# Substitutions in a minibinder against a Streptomyces lipoprotein

The target is a lipoprotein from Streptomyces.

Target sequence: MTFPAFRTYVTSLLTAGSLTAAAVSLTGCGLLGPSYDVKLEVAGPGSADIVYSFSGDNSGKTAVGQKLPWTKAQNVGFGFNEVSVNHPEPGTTCRIYVDDKLKDEQTKPDAKGYLSCYASLKR

Starting minibinder sequence: DDLDEEIYYEFKEGLDYVAEDYGDEDFDDEDRFVLAIRYFREYVDLDSEEFIRAAKLLNYLYFNN

A model of the two together, with the target as the first chain:
Amino acid sequence: MTFPAFRTYVTSLLTAGSLTAAAVSLTGCGLLGPSYDVKLEVAGPGSADIVYSFSGDNSGKTAVGQKLPWTKAQNVGFGFNEVSVNHPEPGTTCRIYVDDKLKDEQTKPDAKGYLSCYASLKR
Amino acid sequence: DDLDEEIYYEFKEGLDYVAEDYGDEDFDDEDRFVLAIRYFREYVDLDSEEFIRAAKLLNYLYFNN
Repeated sequence: MTFPAFRTYVTSLLTAGSLTAAAVSLTGCGLLGPSYDVKLEVAGPGSADIVYSFSGDNSGKTAVGQKLPWTKAQNVGFGFNEVSVNHPEPGTTCRIYVDDKLKDEQTKPDAKGYLSCYASLKR
Repeated sequence: DDLDEEIYYEFKEGLDYVAEDYGDEDFDDEDRFVLAIRYFREYVDLDSEEFIRAAKLLNYLYFNN
């Protein structure tokens, strides 16, 4: 569960303390295979236009002018999850948690100006 | 279907960059996919909506192969 840092990328390996192991039981979710509690988070100053998508969505959604900090959570199945901000203000951070464990965190936009966090959930 | 193959070939270049930069590091398949997606996003010229659709297709193809 660690990301090696071979390059000069600033990738934070934040291991949350494990006190939150009590995440039991929104257990209506046995329809077909495992489900995950995914939380998307954007923190920073002011407001941002946030693009996001949960597993099961076919396309992205845009939440315009959202005051930070912003969170959105959904119980989902297998798939690809994203939260991103294009050309964020300095100090903006994205995070994705899966079942209360930090899965991705980014504090620096890529070369194209996207600050993006991803979580892939396989079968 | 032909478009799916073209997108997947472009994504494979991202996998090559992951292998080059990280060598034989032992990753979860999910984490390897995400690293390759980061290279893919920098390499292709897609807006946010196009990228999300491509990433979802690539996720499906990667894990159902």

All structures and changes in binding described here are computational predictions, and none has been measured experimentally.

## Binder helices 2 and 3 against the target strands

The first design changes the binder from E to F at position 25, D to A at position 31 and I to V at position 37, and computed binding goes down. In helix 2, alanine cannot keep the salt bridge from D31 to target K103, while the smaller V37 still rests on target Y118. Neither residue at loop position 25 has a lasting contact. The lost charge pair is a plausible cause, although the binder also shifts. The starting design remains the parent sequence, the best so far and the basis for further substitutions.

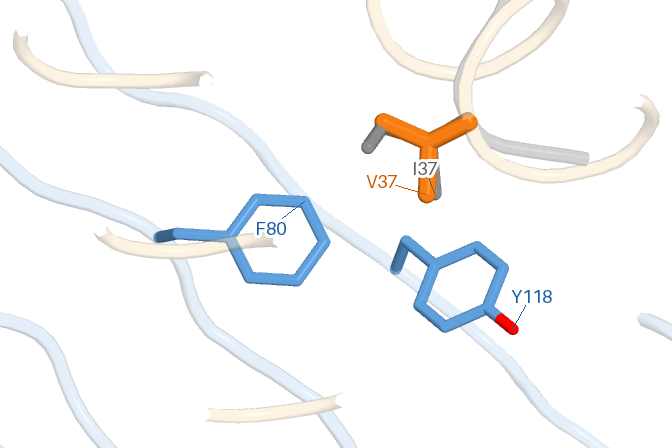
I to V at position 37 beside target F80 and Y118, with the old binder overlaid on the new pose, the old side chain gray, the new one orange and target residues blue. Throughout, dashed lines are the polar contacts of just the one model drawn; the text goes by what most predictions agree on, which may be fewer bonds.

Combining Y to F at position 22, F to R at position 51 and F to W at position 63 is expected to hurt. Loop position 22 loses its packing against target P4 and F6. In helix 3, R51 pairs with target D110 and touches Y114, leaving target E82 and Y118, where F51 sits. W63 adds a hydrogen bond to target S120, but the new polar contacts apparently do not repay the losses.

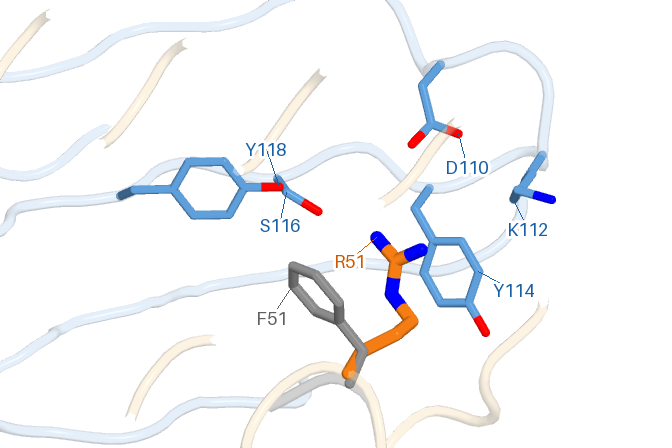
F to R at position 51 near target D110, Y114 and Y118, with the old binder overlaid on the new pose.

With D to Y at position 21, R to T at position 38 and K to Y at position 56, computed binding drops sharply. Position 21 has little contact to lose. R38, however, forms a salt bridge with target D104 and contacts target Q106, S116 and Y118, whereas the short threonine only grazes the surface. Y56 still lies against target D57 and N58 but lacks the lysine's hydrogen bonds to target S53 and the backbone of F54, D57 and F80. Either loss could account for much of the drop.

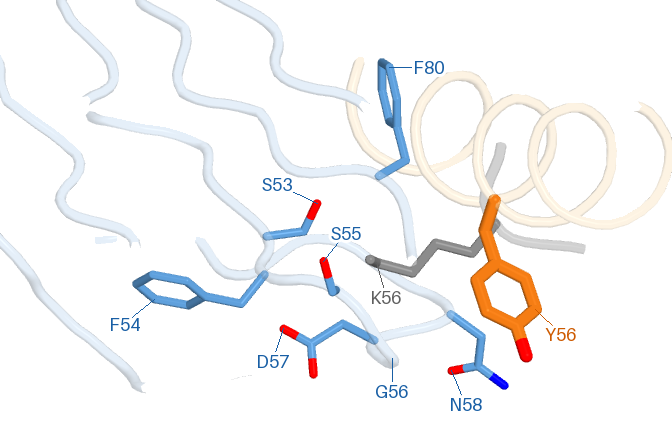
K to Y at position 56, with target S53 through N58 and F80.

The substitutions E to Y at position 30, A to Q at position 55 and N to A at position 64 are expected to hurt greatly. In the parent sequence, E30 lies against target S120 and K122, A55 against target F80, and N64 brushes target R123. The variant cannot be placed reliably, so its contacts are unknown. Crowding by the larger residues at 30 or 55 is one possibility.

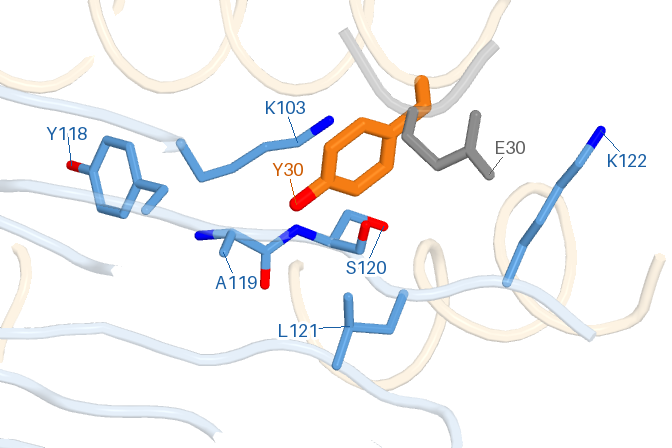
E to Y at position 30 near target K103, S120 and K122, with the variant overlaid on the earlier pose.

## The position 22 loop and the surface around target F80 and S120

Computed binding goes down for Y to E at position 22, E to Q at position 42 and N to Q at position 59. Q59 keeps the contacts with target F80 and S120 and also reaches target G79 and the L121 backbone. Q42 removes a negative charge near target D110 but loses a backbone hydrogen bond to target K112, and E22 leaves target P4 and F6. In the shifted pose, these losses seem to outweigh the gains.

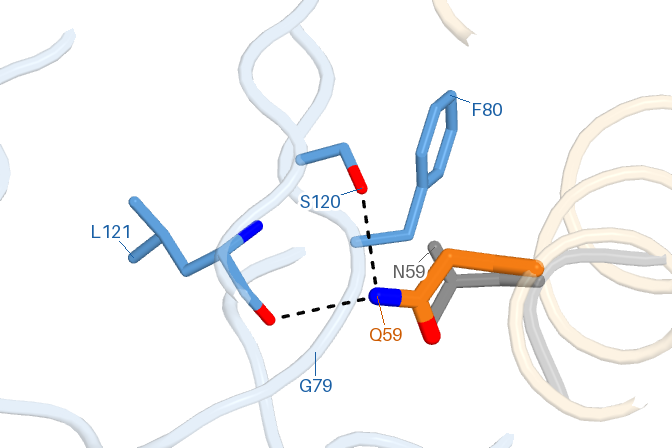
N to Q at position 59 among target G79, F80, S120 and L121, with the old binder overlaid on the new pose.

A design with D to E at position 21, Y to I at position 22 and F to D at position 63 is expected to hurt. Position 22 again loses its packing. D63 touches target K122, as phenylalanine does, without forming a salt bridge despite the opposite charges. As the binder moves, its E30 pairs with target K103, but its D29 and D31 lose their bridges to target K122 and K103, which may contribute.

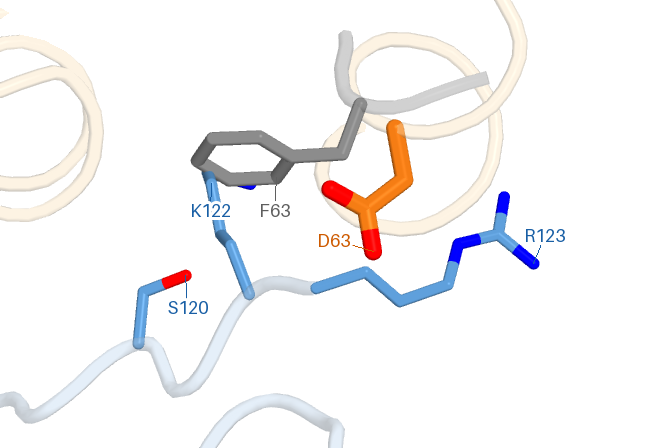
F to D at position 63, with target S120, K122 and R123.

Changing F to M at position 33, V to I at position 34 and F to M at position 51 sends computed binding far down. M33 still meets target F80, and I34 extends from target Y118 to A119 and S120, but M51 has no stable contact. Flexible methionine may replace a flat ring poorly against the target's aromatic residues, though no substitution is tested alone.

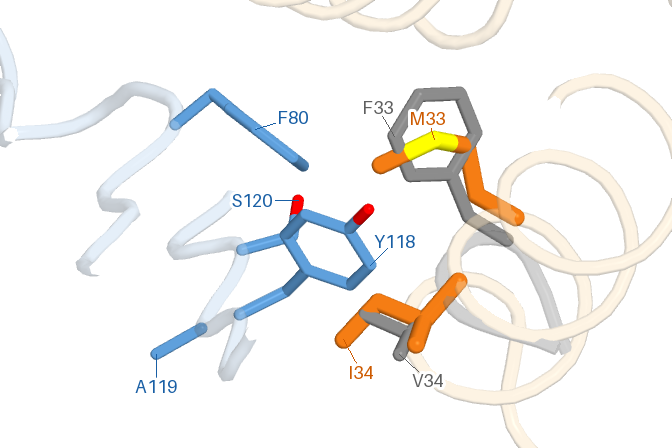
V to I at position 34 and F to M at position 33, with target F80, Y118, A119 and S120.

## The start of helix 3 and target Y114

Together, Y to D at position 22, S to N at position 48 and I to L at position 52 are expected to hurt. Position 48 moves from target V51 to Y114, and L52 gains target F80 while leaving the target loop at S59 and G60. Like every replacement tried for Y22, aspartate loses target P4 and F6. That recurring loss may matter, but it always comes with other changes.

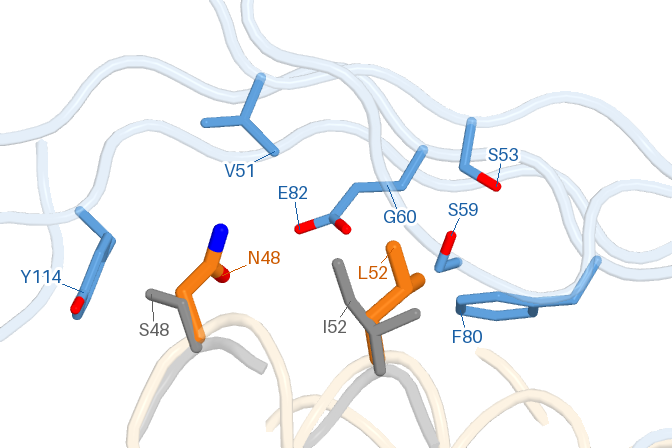
I to L at position 52 and S to N at position 48 near target V51, G60, F80 and Y114, with the old binder overlaid on the new pose.

With L to F at position 3, S to D at position 48 and L to V at position 61, computed binding goes up. Where serine touches target V51, D48 packs against target Y114 and hydrogen bonds to it; a carboxylate is a good acceptor for a tyrosine hydroxyl. This is the most visible explanation, although positions 3 and 61, which make no sustained target contact, could act through the binder's fold. All three substitutions enter the parent sequence.

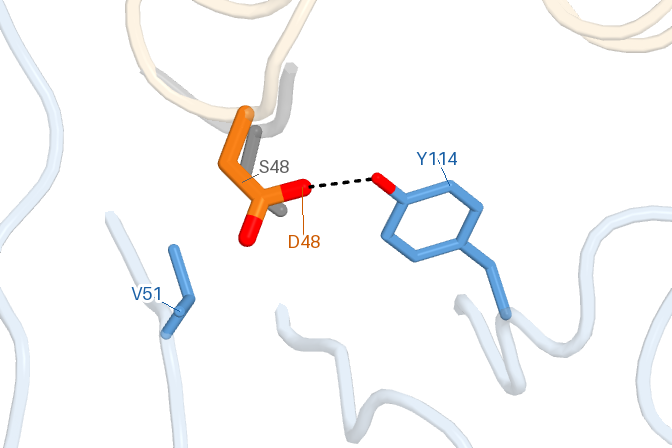
S to D at position 48, with target V51 and Y114.

## Polar contacts along the helices

Computed binding falls with E to N at position 30, F to R at position 51 and N to S at position 64. N30 adds hydrogen bonding to target S120, and S64 loses only a marginal contact with target R123. R51 forms a salt bridge with target E82 but again leaves target Y118, while binder R41 loses its contacts with target Y114 and S116. A charge pair seems a poor exchange for the ring at 51.

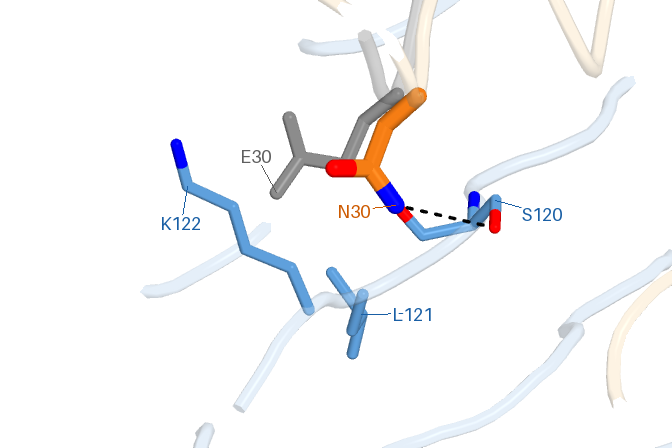
E to N at position 30, with target S120, L121 and K122.

Substituting E to D at position 42, I to R at position 52 and K to R at position 56 is expected to hurt. D42 remains close to the like charge of target D110, and R52 gains a salt bridge with target E82. R56 contacts only target N58, giving up the lysine's hydrogen bond network. The site may suit a compact ammonium group better than a broad guanidinium of the same charge.

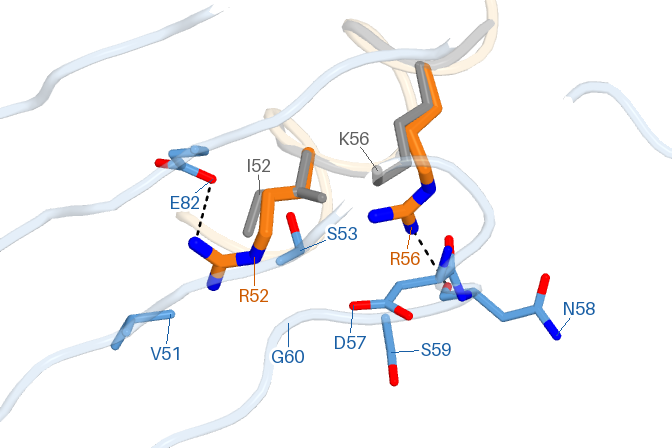
K to R at position 56 and I to R at position 52 near target S53, N58, G60 and E82, with the old binder overlaid on the new pose.

For D to N at position 31, F to W at position 33 and R to L at position 38, computed binding goes down steeply. No trustworthy arrangement of the complex emerges, so the explanation rests on the old contacts. Neutral residues at 31 and 38 cannot form the salt bridges to target K103 and D104, and tryptophan may be too bulky against target F80.

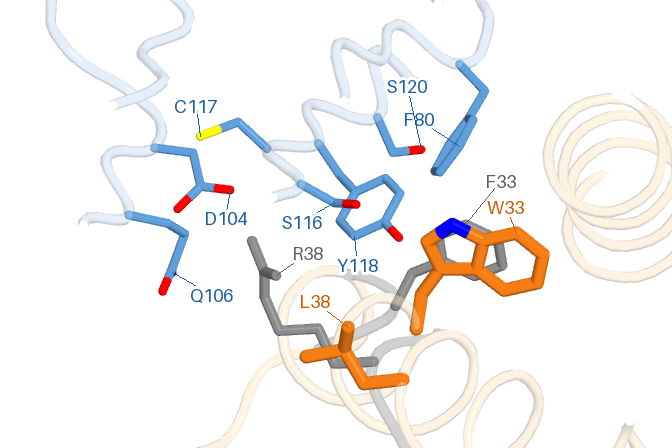
R to L at position 38 and F to W at position 33, with target F80, D104, Q106 and Y118.

## The binder's periphery and the ends of helix 3

Changing D to P at position 2, A to K at position 19 and D to S at position 47 leaves computed binding about level. The pose moves, but none of these positions engages the target steadily before or after, which may explain the tolerance. The substitutions are not kept.

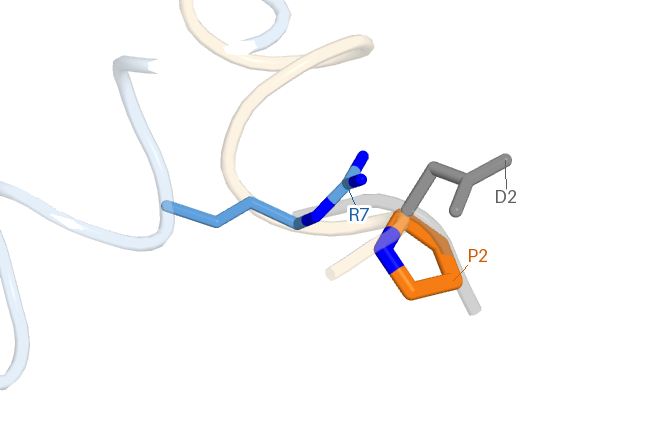
D to P at position 2 and target R7, with the old binder overlaid on the new pose.

The combination of Y to E at position 43, D to E at position 48 and E to Q at position 49 is expected to help. The longer E48 trades the hydrogen bond to target Y114 for one to target S84 and packs against both V51 and Y114 of the target. Q49, unlike the glutamate it replaces, can donate a hydrogen bond from its side chain, and it engages the backbone of target G60. Position 43 gives up only a glancing contact with target K112, and binder Y60 meets target F78 in the adjusted pose. Any of these changes may contribute, and this design becomes the parent sequence.

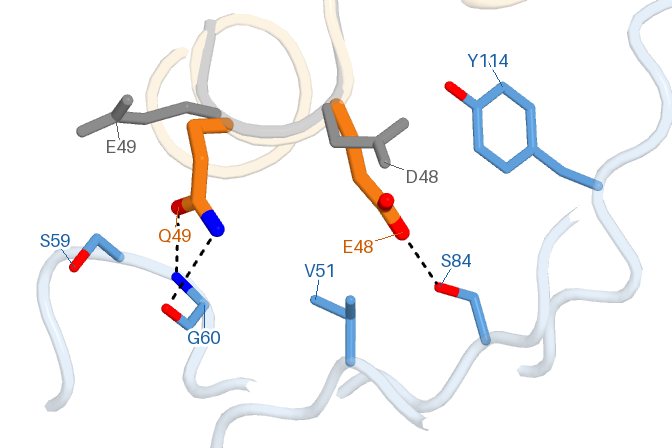
D to E at position 48 and E to Q at position 49 near target V51, G60, S84 and Y114, with the old binder overlaid on the new pose.

With Y to L at position 8, E to D at position 48 and N to D at position 59, computed binding goes down. Position 8 has no lasting contact in either form. D48 returns its hydrogen bond from target S84 to Y114, and binder Y60 leaves target F78. D59 keeps the contacts with target F80 and S120, but a negative charge beside an aromatic ring may be costly.

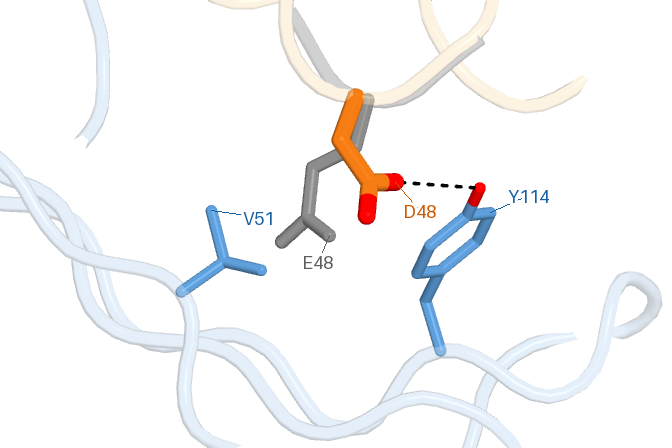
E to D at position 48 beside target V51 and Y114, with the old binder overlaid on the new pose.

Pairing E to D at position 48 and N to D at position 59 with N to Q at position 65 is expected to hurt. Position 65 stays off the target. The contacts with target S84 and F78 again disappear, and binder N64 loses a hydrogen bond to target R123. The repeat points to the shared substitutions at 48 and 59 without separating them, and the parent sequence is retained.

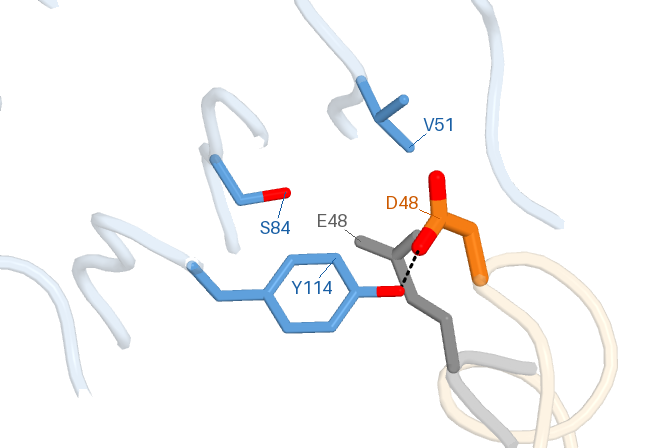
E to D at position 48, with target V51, S84 and Y114.

## The interface as a whole

The best design differs from the start by carrying F3, E43, E48, Q49 and V61. Its computed binding exceeds that of the starting design, and its interface is modelled with confidence.

Best sequence: DDFDEEIYYEFKEGLDYVAEDYGDEDFDDEDRFVLAIRYFREEVDLDEQEFIRAAKLLNYVYFNN

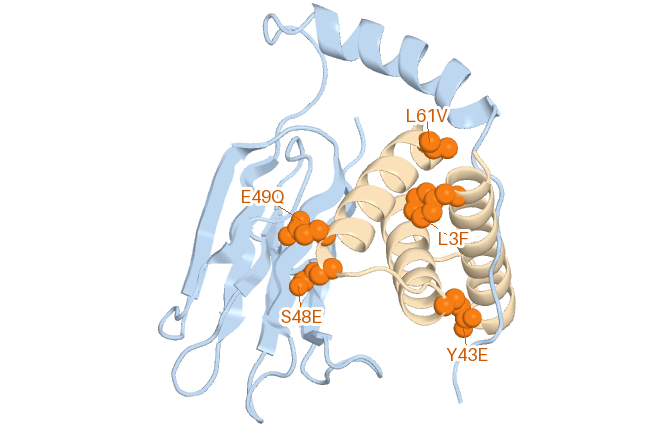
The whole final complex, with the target pale blue, the binder pale orange and side chains that differ from the start as orange spheres.

Because substitutions come in groups, preferences at single positions are inferences. The predictions favor hydrophobic cover for the target's aromatic residues: binder F33 and a small A55 on target F80, and binder V34, I37 and F51 on target Y118. Around this core they favor an acid at 31 for target K103, arginine at 38 for target D104, and lysine at 56 for target S53 and the nearby backbone. Binder R41, never varied, hydrogen bonds to target S116 and Y118.

Along helix 3, the predictions favor glutamate at 48 to reach target S84, neutral amides in Q49 and N59 for target G60 and S120, and isoleucine at 52 against target S59, G60 and E82. They disfavor designs that replace the ring at 51, shorten R38, neutralize D31, exchange K56 even for arginine, or put aspartate at both 48 and 59. Designs replacing Y22 also fare worse, although it makes no steady contact in the best design. Overall, the predictions favor adding hydrogen bonds at the start of helix 3 while preserving the aromatic core and the charged residues around it.